The starting design was an antibody Fv of 233 residues, set against a mostly helical face of a two-component response regulator from Myxococcales.

Starting design: VH: EVQLVQSGAEVKKPGESLKISCKGSGYTSTNITIGWVRQMPGKGLEWMGMIKLGDSYTRYSPSFQGQVTISADKSITTAYLQWSSLKASDTAMYYCARDQYENMAFYLDPWGQGTLVTVSS VL: DIVMTQTPLSSPVTLGQPASISCRSSQSLEISPGLNLLSWLQQRPGQPPRLLIYKASTRASGVPDRFSGSGAGTDFTLKISRVEAEDVGVYYCMQALEAPFTFGGGTKVEIK

Target, possibly a single domain of the protein: MTIRKVLLVDDEEDIRTVGHLSLKRVGGWQTVLAASGAEAVALAAAEKPDVILLDVMMPGMDGPTTFGQLRAQEATAHTPIIFMTAKIQKQEVARYLELGAAGVISKPFDPMTLPTEIRKLLPST

Here is the predicted structure of the unmutated complex.
Amino acid sequence: MTIRKVLLVDDEEDIRTVGHLSLKRVGGWQTVLAASGAEAVALAAAEKPDVILLDVMMPGMDGPTTFGQLRAQEATAHTPIIFMTAKIQKQEVARYLELGAAGVISKPFDPMTLPTEIRKLLPST
Amino acid sequence: EVQLVQSGAEVKKPGESLKISCKGSGYTSTNITIGWVRQMPGKGLEWMGMIKLGDSYTRYSPSFQGQVTISADKSITTAYLQWSSLKASDTAMYYCARDQYENMAFYLDPWGQGTLVTVSS
Amino acid sequence: DIVMTQTPLSSPVTLGQPASISCRSSQSLEISPGLNLLSWLQQRPGQPPRLLIYKASTRASGVPDRFSGSGAGTDFTLKISRVEAEDVGVYYCMQALEAPFTFGGGTKVEIK
Repeated sequence: MTIRKVLLVDDEEDIRTVGHLSLKRVGGWQTVLAASGAEAVALAAAEKPDVILLDVMMPGMDGPTTFGQLRAQEATAHTPIIFMTAKIQKQEVARYLELGAAGVISKPFDPMTLPTEIRKLLPST
Repeated sequence: EVQLVQSGAEVKKPGESLKISCKGSGYTSTNITIGWVRQMPGKGLEWMGMIKLGDSYTRYSPSFQGQVTISADKSITTAYLQWSSLKASDTAMYYCARDQYENMAFYLDPWGQGTLVTVSS
Repeated sequence: DIVMTQTPLSSPVTLGQPASISCRSSQSLEISPGLNLLSWLQQRPGQPPRLLIYKASTRASGVPDRFSGSGAGTDFTLKISRVEAEDVGVYYCMQALEAPFTFGGGTKVEIK
């Protein structure tokens, strides 16, 4: 697949800024930012990103709940979703993959390497 | 302190191949990105593209895509710029520079000393 | 591509007097409030470019404090408070926001 547009979902402004910088400057991708799960569901339908980076821990509607709503929405039902989490344990990673996530990326991420990590998790880039 | 040392000046004829180098020293990490910049005689600066040494991820300016090849050998911390068939219009000074991330910003620092390439009959 | 426009093309200045260089981008370089991906470079005669300013206003290590950068969005300025003989050369702005990264056309600073 060819990536042109990425949706980054994270409730922390600093992480959205660093992610935006990384995805745009290093990845060369259009970047859409969402600060909440509800915003992510609306923006994903409107913007039709090629991949969604989804924070696990968010107030209100968390990552797994947001994942479920994105999968239930026809416009985004097949969009690759990569979870973003502060700590990767084998059990947690396995759970997210069993939900149907394309992969998991640990936080904090390196802005110089984040696009490469995303490409590694997707079938062909 | 990081330093970039480029290969020496080249005098070539049209149609010949060429590969010039940019070797880094003083690195604390292999996660280094090297950009290439052209300066034609008496002209300004043009970004040609870049390579990340750690994984060889490469990006080209559309103006240079298919015109040159950017490559690297991370084992000796060296980036390369090469032409399969030089043209007289390739006569220029070529700089390498480290594309660095720090303080929420990207910038080119340091710069190599430059490699003058002259292509003439 | 983001187009970078510099003025003036040439800035002859009396030794010890200020110089001011303008750079305008065709698109905003502000990725978040207060964060502008604009660099200023100095190229002395016969030398490679040297980083002076990044993030629009942050001086690079070893750059004298007579150099200052300001501006945001699409309008940026480099100022030299008191030009010295060693400041002769060509100055470029550069956007570092999106590839292809692009430079202004350059401003030649010279002593008159």

Nothing was measured, and all structures and outcomes described here are computed predictions. Numbering is sequential along each chain, and binder residues are marked heavy or light.

The third heavy-chain loop lay at the centre of the interface. Heavy F106 rested against target L21, R25, V26 and M112, while heavy D99 formed a salt bridge with target R25. The first two heavy-chain loops reached the target between D110 and R119, and the light chain lay along the target helix from T17 to R25.

## Design 1: light F101L

Light F101L was predicted to make the binder superior to the starting design. In the third light-chain loop, leucine packed against target R25 as phenylalanine had, and heavy T33 gained contact with target M112. The smaller side chain may have let the neighbouring loops settle more closely. This became the working design.

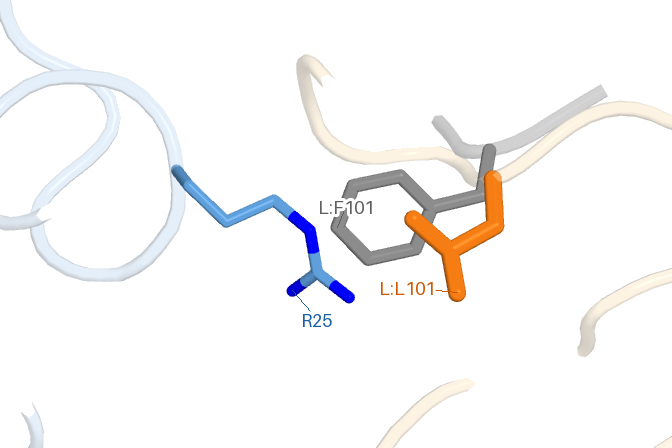
Light F101L beside target R25, with the old side chain in gray, the new one in orange and the target in blue. Throughout, dashed lines are the polar contacts of just the one model drawn; a bond that most other predictions lack is treated as absent in the text.

## Design 2: heavy F106Y

The heavy F106Y variant was expected to bind far worse than the working design. Phenylalanine had nestled among target L21, R25, V26 and M112, but the variant could not be placed reliably, so its contacts are unknown. The added hydroxyl may have been costly to bury in this largely nonpolar site. Phenylalanine was retained.

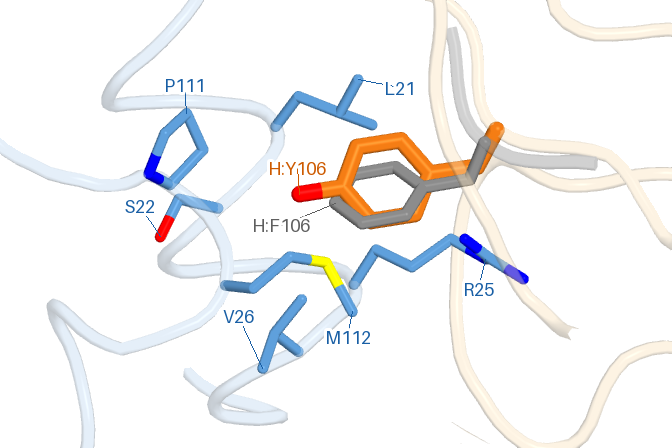
Heavy F106Y with target L21, R25, V26 and M112.

## Design 3: heavy F106L, light L35N/L101D

The form combining heavy F106L with light L35N/L101D performed worse than the working design in the prediction. Leucine at heavy 106 no longer reached target V26, and light 35 lost its faint contact with target T17. Light D101 made a salt bridge to target R25, but the backbone hydrogen bond from light A96 to that arginine disappeared. New packing elsewhere apparently did not compensate. No single mutation could be blamed, and none was kept.

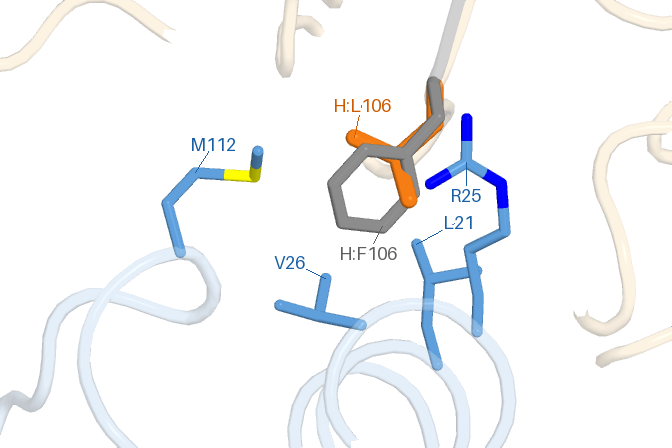
Heavy F106L with target L21, R25, V26 and M112.

## Design 4: light L97D/L101D

Light L97D/L101D destabilized the modelled complex relative to the working design. Light D101 again paired with target R25. In the same loop, light L97 had lain against target K24, which aspartate only grazed, and light I31 lost contact with target H20. Acidic groups might seem suited to this basic patch, but the cost of stripping away their water and losing leucine packing may have outweighed the attraction. Both were discarded.

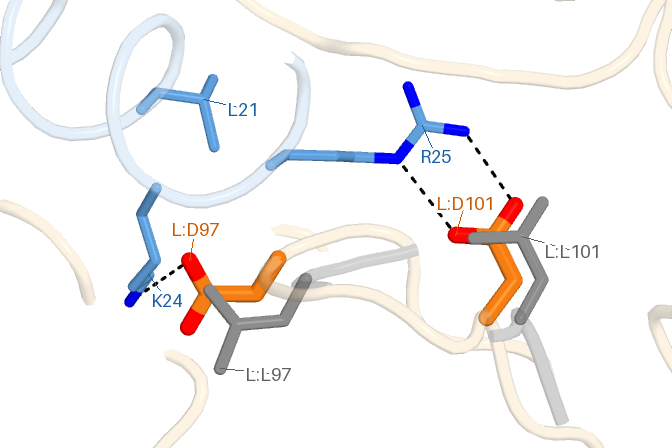
Light L97D/L101D with target L21, K24 and R25.

## Design 5: heavy K52V, light I31Y

The predicted effect of heavy K52V with light I31Y on binding, judged against the working design, was an improvement. In the first light-chain loop, isoleucine had touched target H20, whereas tyrosine covered target T17 and L21, a helical turn apart. In the second heavy-chain loop, valine gave up the lysine's packing against target M112 and T113.

Nearby, heavy D55 gained a salt bridge to target R119, and heavy Y57 moved its hydrogen bond from that arginine to the backbone of target G27. Heavy N31 lost its bond to target D110. The benefit could have come from the broad ring or from this rearrangement, and both mutations were carried forward.

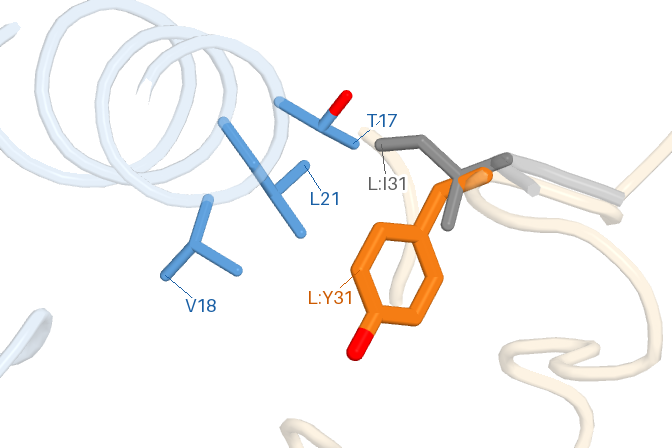
Light I31Y with target T17, V18 and L21, the previous binder being superimposed on the new pose.

## Design 6: heavy N31S/T33V, light A96L

In terms of computed binding, heavy N31S/T33V with light A96L was superior to the working design. In the first heavy-chain loop, asparagine had only brushed target T113, while serine hydrogen-bonded to target D110. Heavy V33 kept the threonine's contact with target M112, offering a nonpolar surface that plausibly suited methionine better. Light L96 preserved the backbone hydrogen bond to target R25. Their contributions could not be separated, and all three were adopted.

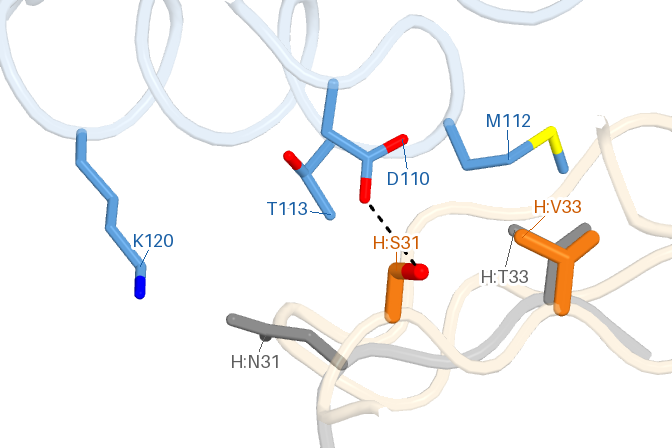
Heavy N31S/T33V with target D110, M112, T113 and K120.

## Design 7: heavy Y57F

The heavy Y57F variant was predicted to bind about as well as the working design. Removing the hydroxyl eliminated the hydrogen bond to the backbone of target G27, yet the ring still lay against target G27 and R119. That bond presumably offered little advantage over bonding to water. Tyrosine stayed.

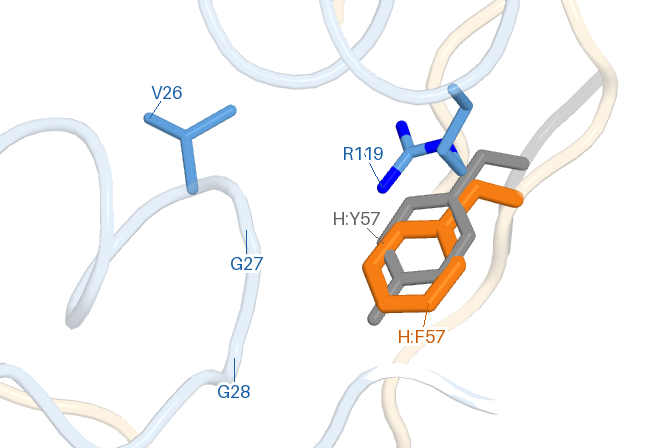
Heavy Y57F with target V26, G27, G28 and R119.

## Design 8: heavy Y101M, light L29V/E30Q

With heavy Y101M and light L29V/E30Q, the modelled binder performed better than the working design. In the third heavy-chain loop, tyrosine had contacted target P111 and M112, whereas flexible methionine spanned target V18, L21 and P111. Heavy M104 gained packing against target D14 and V18, and light Y31 gained a hydrogen bond to target H20, although light E98 lost its salt bridge to target K24.

Light 29 and 30 made no consistent contact before or after. Methionine was therefore the likeliest contributor, though an indirect effect of the other two remained possible. All three entered the working design.

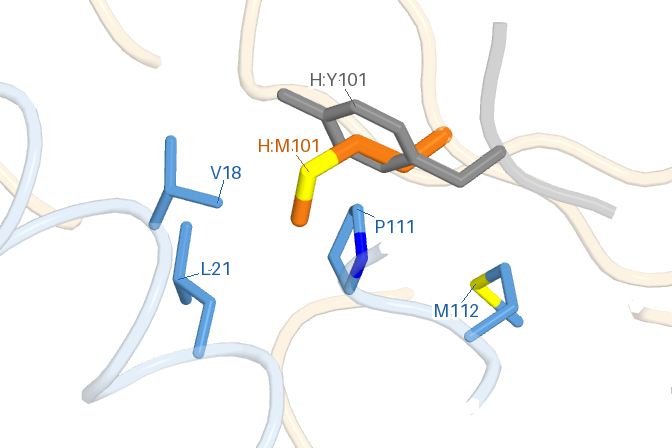
Heavy Y101M with target V18, L21, P111 and M112.

## Design 9: heavy R59Q, light L96Y/L97Q

Heavy R59Q with light L96Y/L97Q greatly destabilized the predicted complex. From the second heavy-chain loop, arginine had hydrogen-bonded to the backbone of target K24 and R25 and leaned on target G28. The shorter glutamine bonded only to R25. Light Y96 lost the backbone bond to target R25, perhaps because its bulk shifted the loop, while light Q97 gained one to target K24. Either site of loss could have mattered, and the working design was left unchanged.

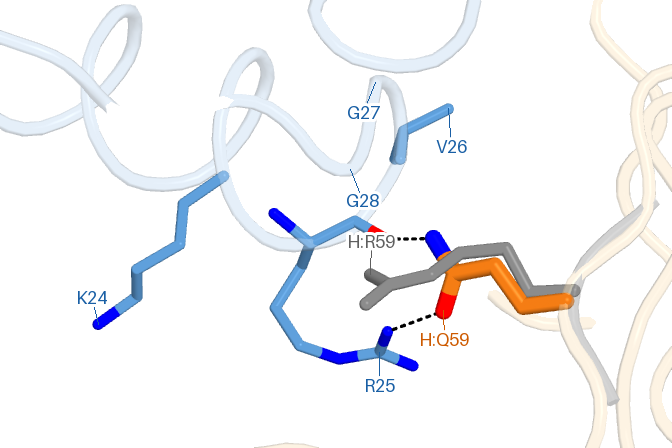
Heavy R59Q with target K24 through G28.

## Design 10: light S32A

Judged against the working design, the computed effect of light S32A on binding was neutral. Neither serine nor alanine at this first-loop position engaged the target consistently, so the hydroxyl probably contributed little by this stage. The mutation was not kept.

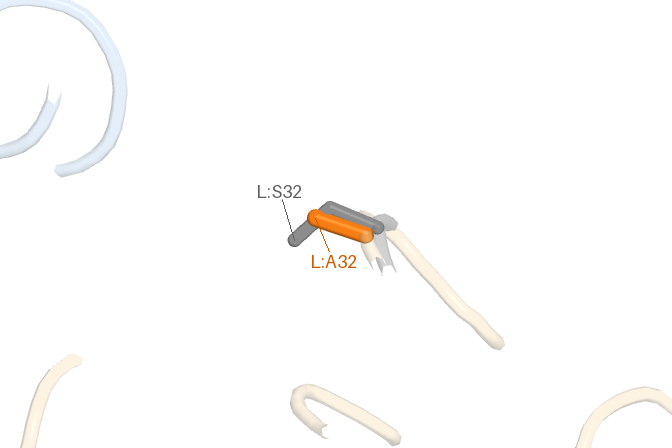
Light S32A, with no target residue near enough to be drawn.

## Design 11: heavy D99E/F106L, light Y31E

Heavy D99E/F106L with light Y31E was expected to make the binder far inferior to the working design. Heavy E99 maintained the salt bridge to target R25, but heavy L106 lost the ring's contacts with target L21, V26 and M112. Light E31 gained a salt bridge to target K24 and let go of target T17. Meanwhile, target R25 lost its bond to light L96 and lay near the similarly charged heavy R59. The new ion pair seemingly could not offset these changes, and all three mutations were dropped.

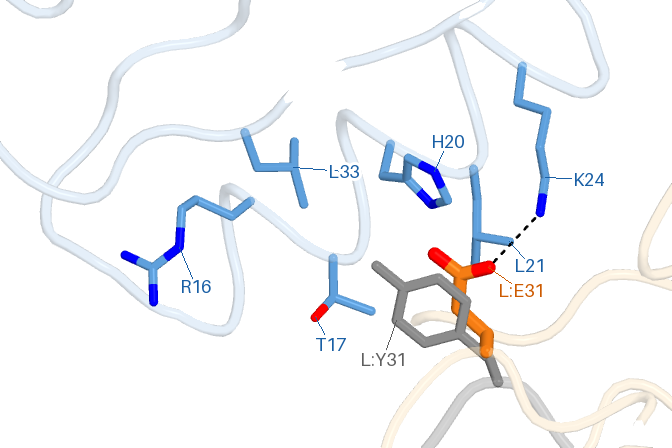
Light Y31E with target T17, H20, L21 and K24.

## Design 12: heavy D99W/M101V, light A99E

The variant carrying heavy D99W/M101V and light A99E was predicted to bind far worse than the working design. Heavy W99 exchanged the salt bridge with target R25 for a hydrogen bond to its backbone, while light E99 supplied a new bridge where alanine had scarcely reached. Heavy V101 fell short of target V18 and L21, and heavy F106 lost target L21 and V26. Relocating the charge apparently could not rescue a disturbed hydrophobic centre. The set was rejected.

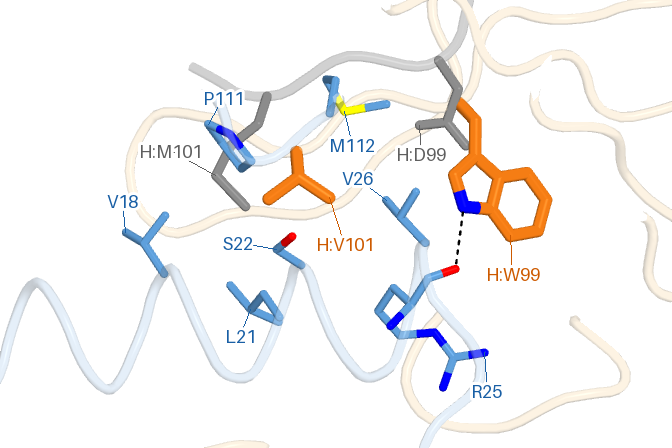
Heavy D99W/M101V with target V18, L21, R25, V26, P111 and M112.

## Design 13: heavy D99F, light E98W

The form with heavy D99F and light E98W performed far worse than the working design in the calculation. Heavy F99 still touched target M112 but could not pair with target R25. That arginine lost its contacts with light L96 and L101 and sat close to heavy R59, suggesting uncompensated positive charge. Light E98 had only skimmed target K24 and R25, and tryptophan found no lasting contact. Neither mutation was retained.

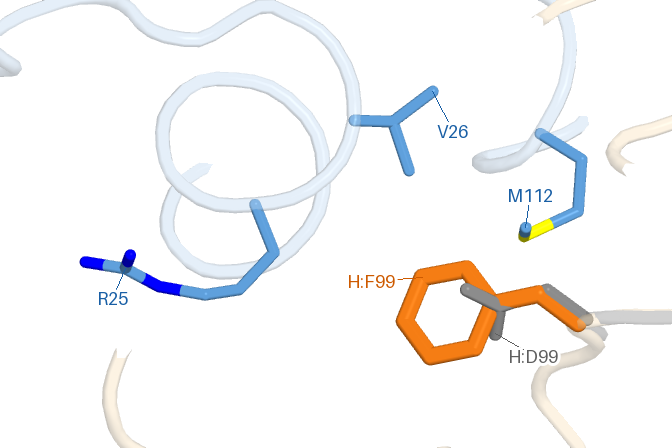
Heavy D99F with target R25, V26 and M112.

## Design 14: heavy F106W

Heavy F106W destabilized the modelled complex compared with the working design. Tryptophan met the same target residues as phenylalanine, but heavy D99 lost contact with target M112, and heavy M101 with target L21. The larger ring probably crowded its neighbours, and phenylalanine remained.

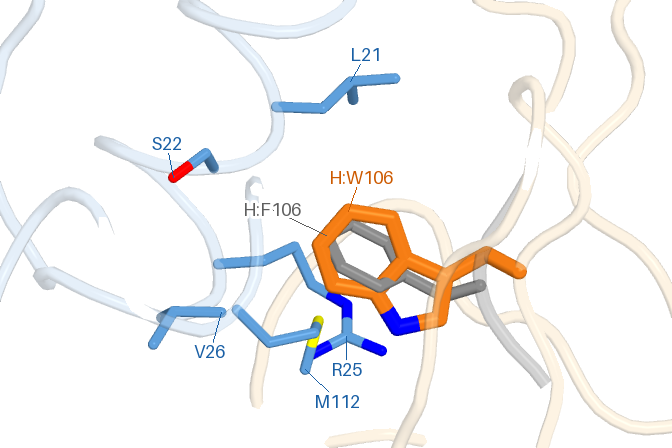
Heavy F106W with target L21, S22, R25, V26 and M112.

## Design 15: heavy M104T

The predicted effect of heavy M104T was a reduction in binding relative to the working design. From the third heavy-chain loop, methionine had stretched across target D14, T17 and V18, whereas threonine reached only V18. It was presumably too short to cover this part of the helix, and methionine was kept.

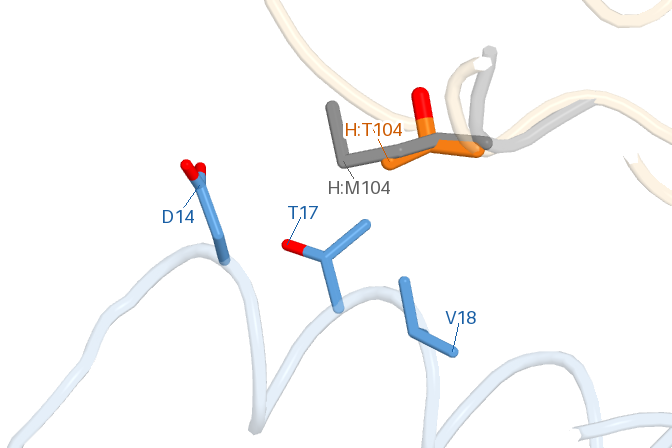
Heavy M104T with target D14, T17 and V18.

## What the target favors

Design 8 was the best overall and was predicted to bind far better than the start. It carried heavy N31S/T33V/K52V/Y101M and light L29V/E30Q/I31Y/A96L/F101L.

Final design: VH: EVQLVQSGAEVKKPGESLKISCKGSGYTSTSIVIGWVRQMPGKGLEWMGMIVLGDSYTRYSPSFQGQVTISADKSITTAYLQWSSLKASDTAMYYCARDQMENMAFYLDPWGQGTLVTVSS VL: DIVMTQTPLSSPVTLGQPASISCRSSQSVQYSPGLNLLSWLQQRPGQPPRLLIYKASTRASGVPDRFSGSGAGTDFTLKISRVEAEDVGVYYCMQLLEAPLTFGGGTKVEIK

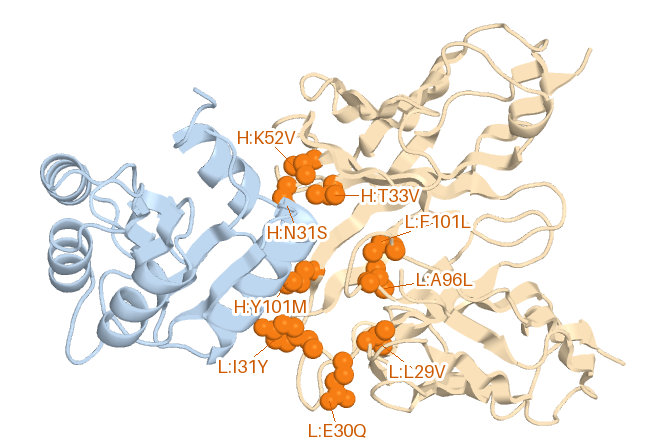
The final complex, with the target in pale blue, the binder in pale orange and the side chains that differ from the start as orange spheres.

The predictions favor a closely fitted nonpolar cover over target V18, L21, V26, P111 and M112. Single mutations support phenylalanine at heavy 106, a long methionine at heavy 104 and, beside target R25, leucine over phenylalanine at light 101. Methionine at heavy 101, tyrosine at light 31, serine at heavy 31 and valines at heavy 33 and 52 are favored too, though only as members of combinations.

The favored designs also surround target R25 with polar partners: aspartate at heavy 99 for its charge, arginine at heavy 59 for its backbone, and a hydrogen bond from the backbone of light 96. The hydroxyls of heavy Y57 and light S32 appear dispensable. The predictions argue against a hydroxyl or extra bulk at heavy 106 and, less certainly, against aromatic residues at heavy 99 or light 96. They also discourage trading packing for extra acidic groups near target K24 and R25, since every combination that did so fared worse despite forming a new salt bridge.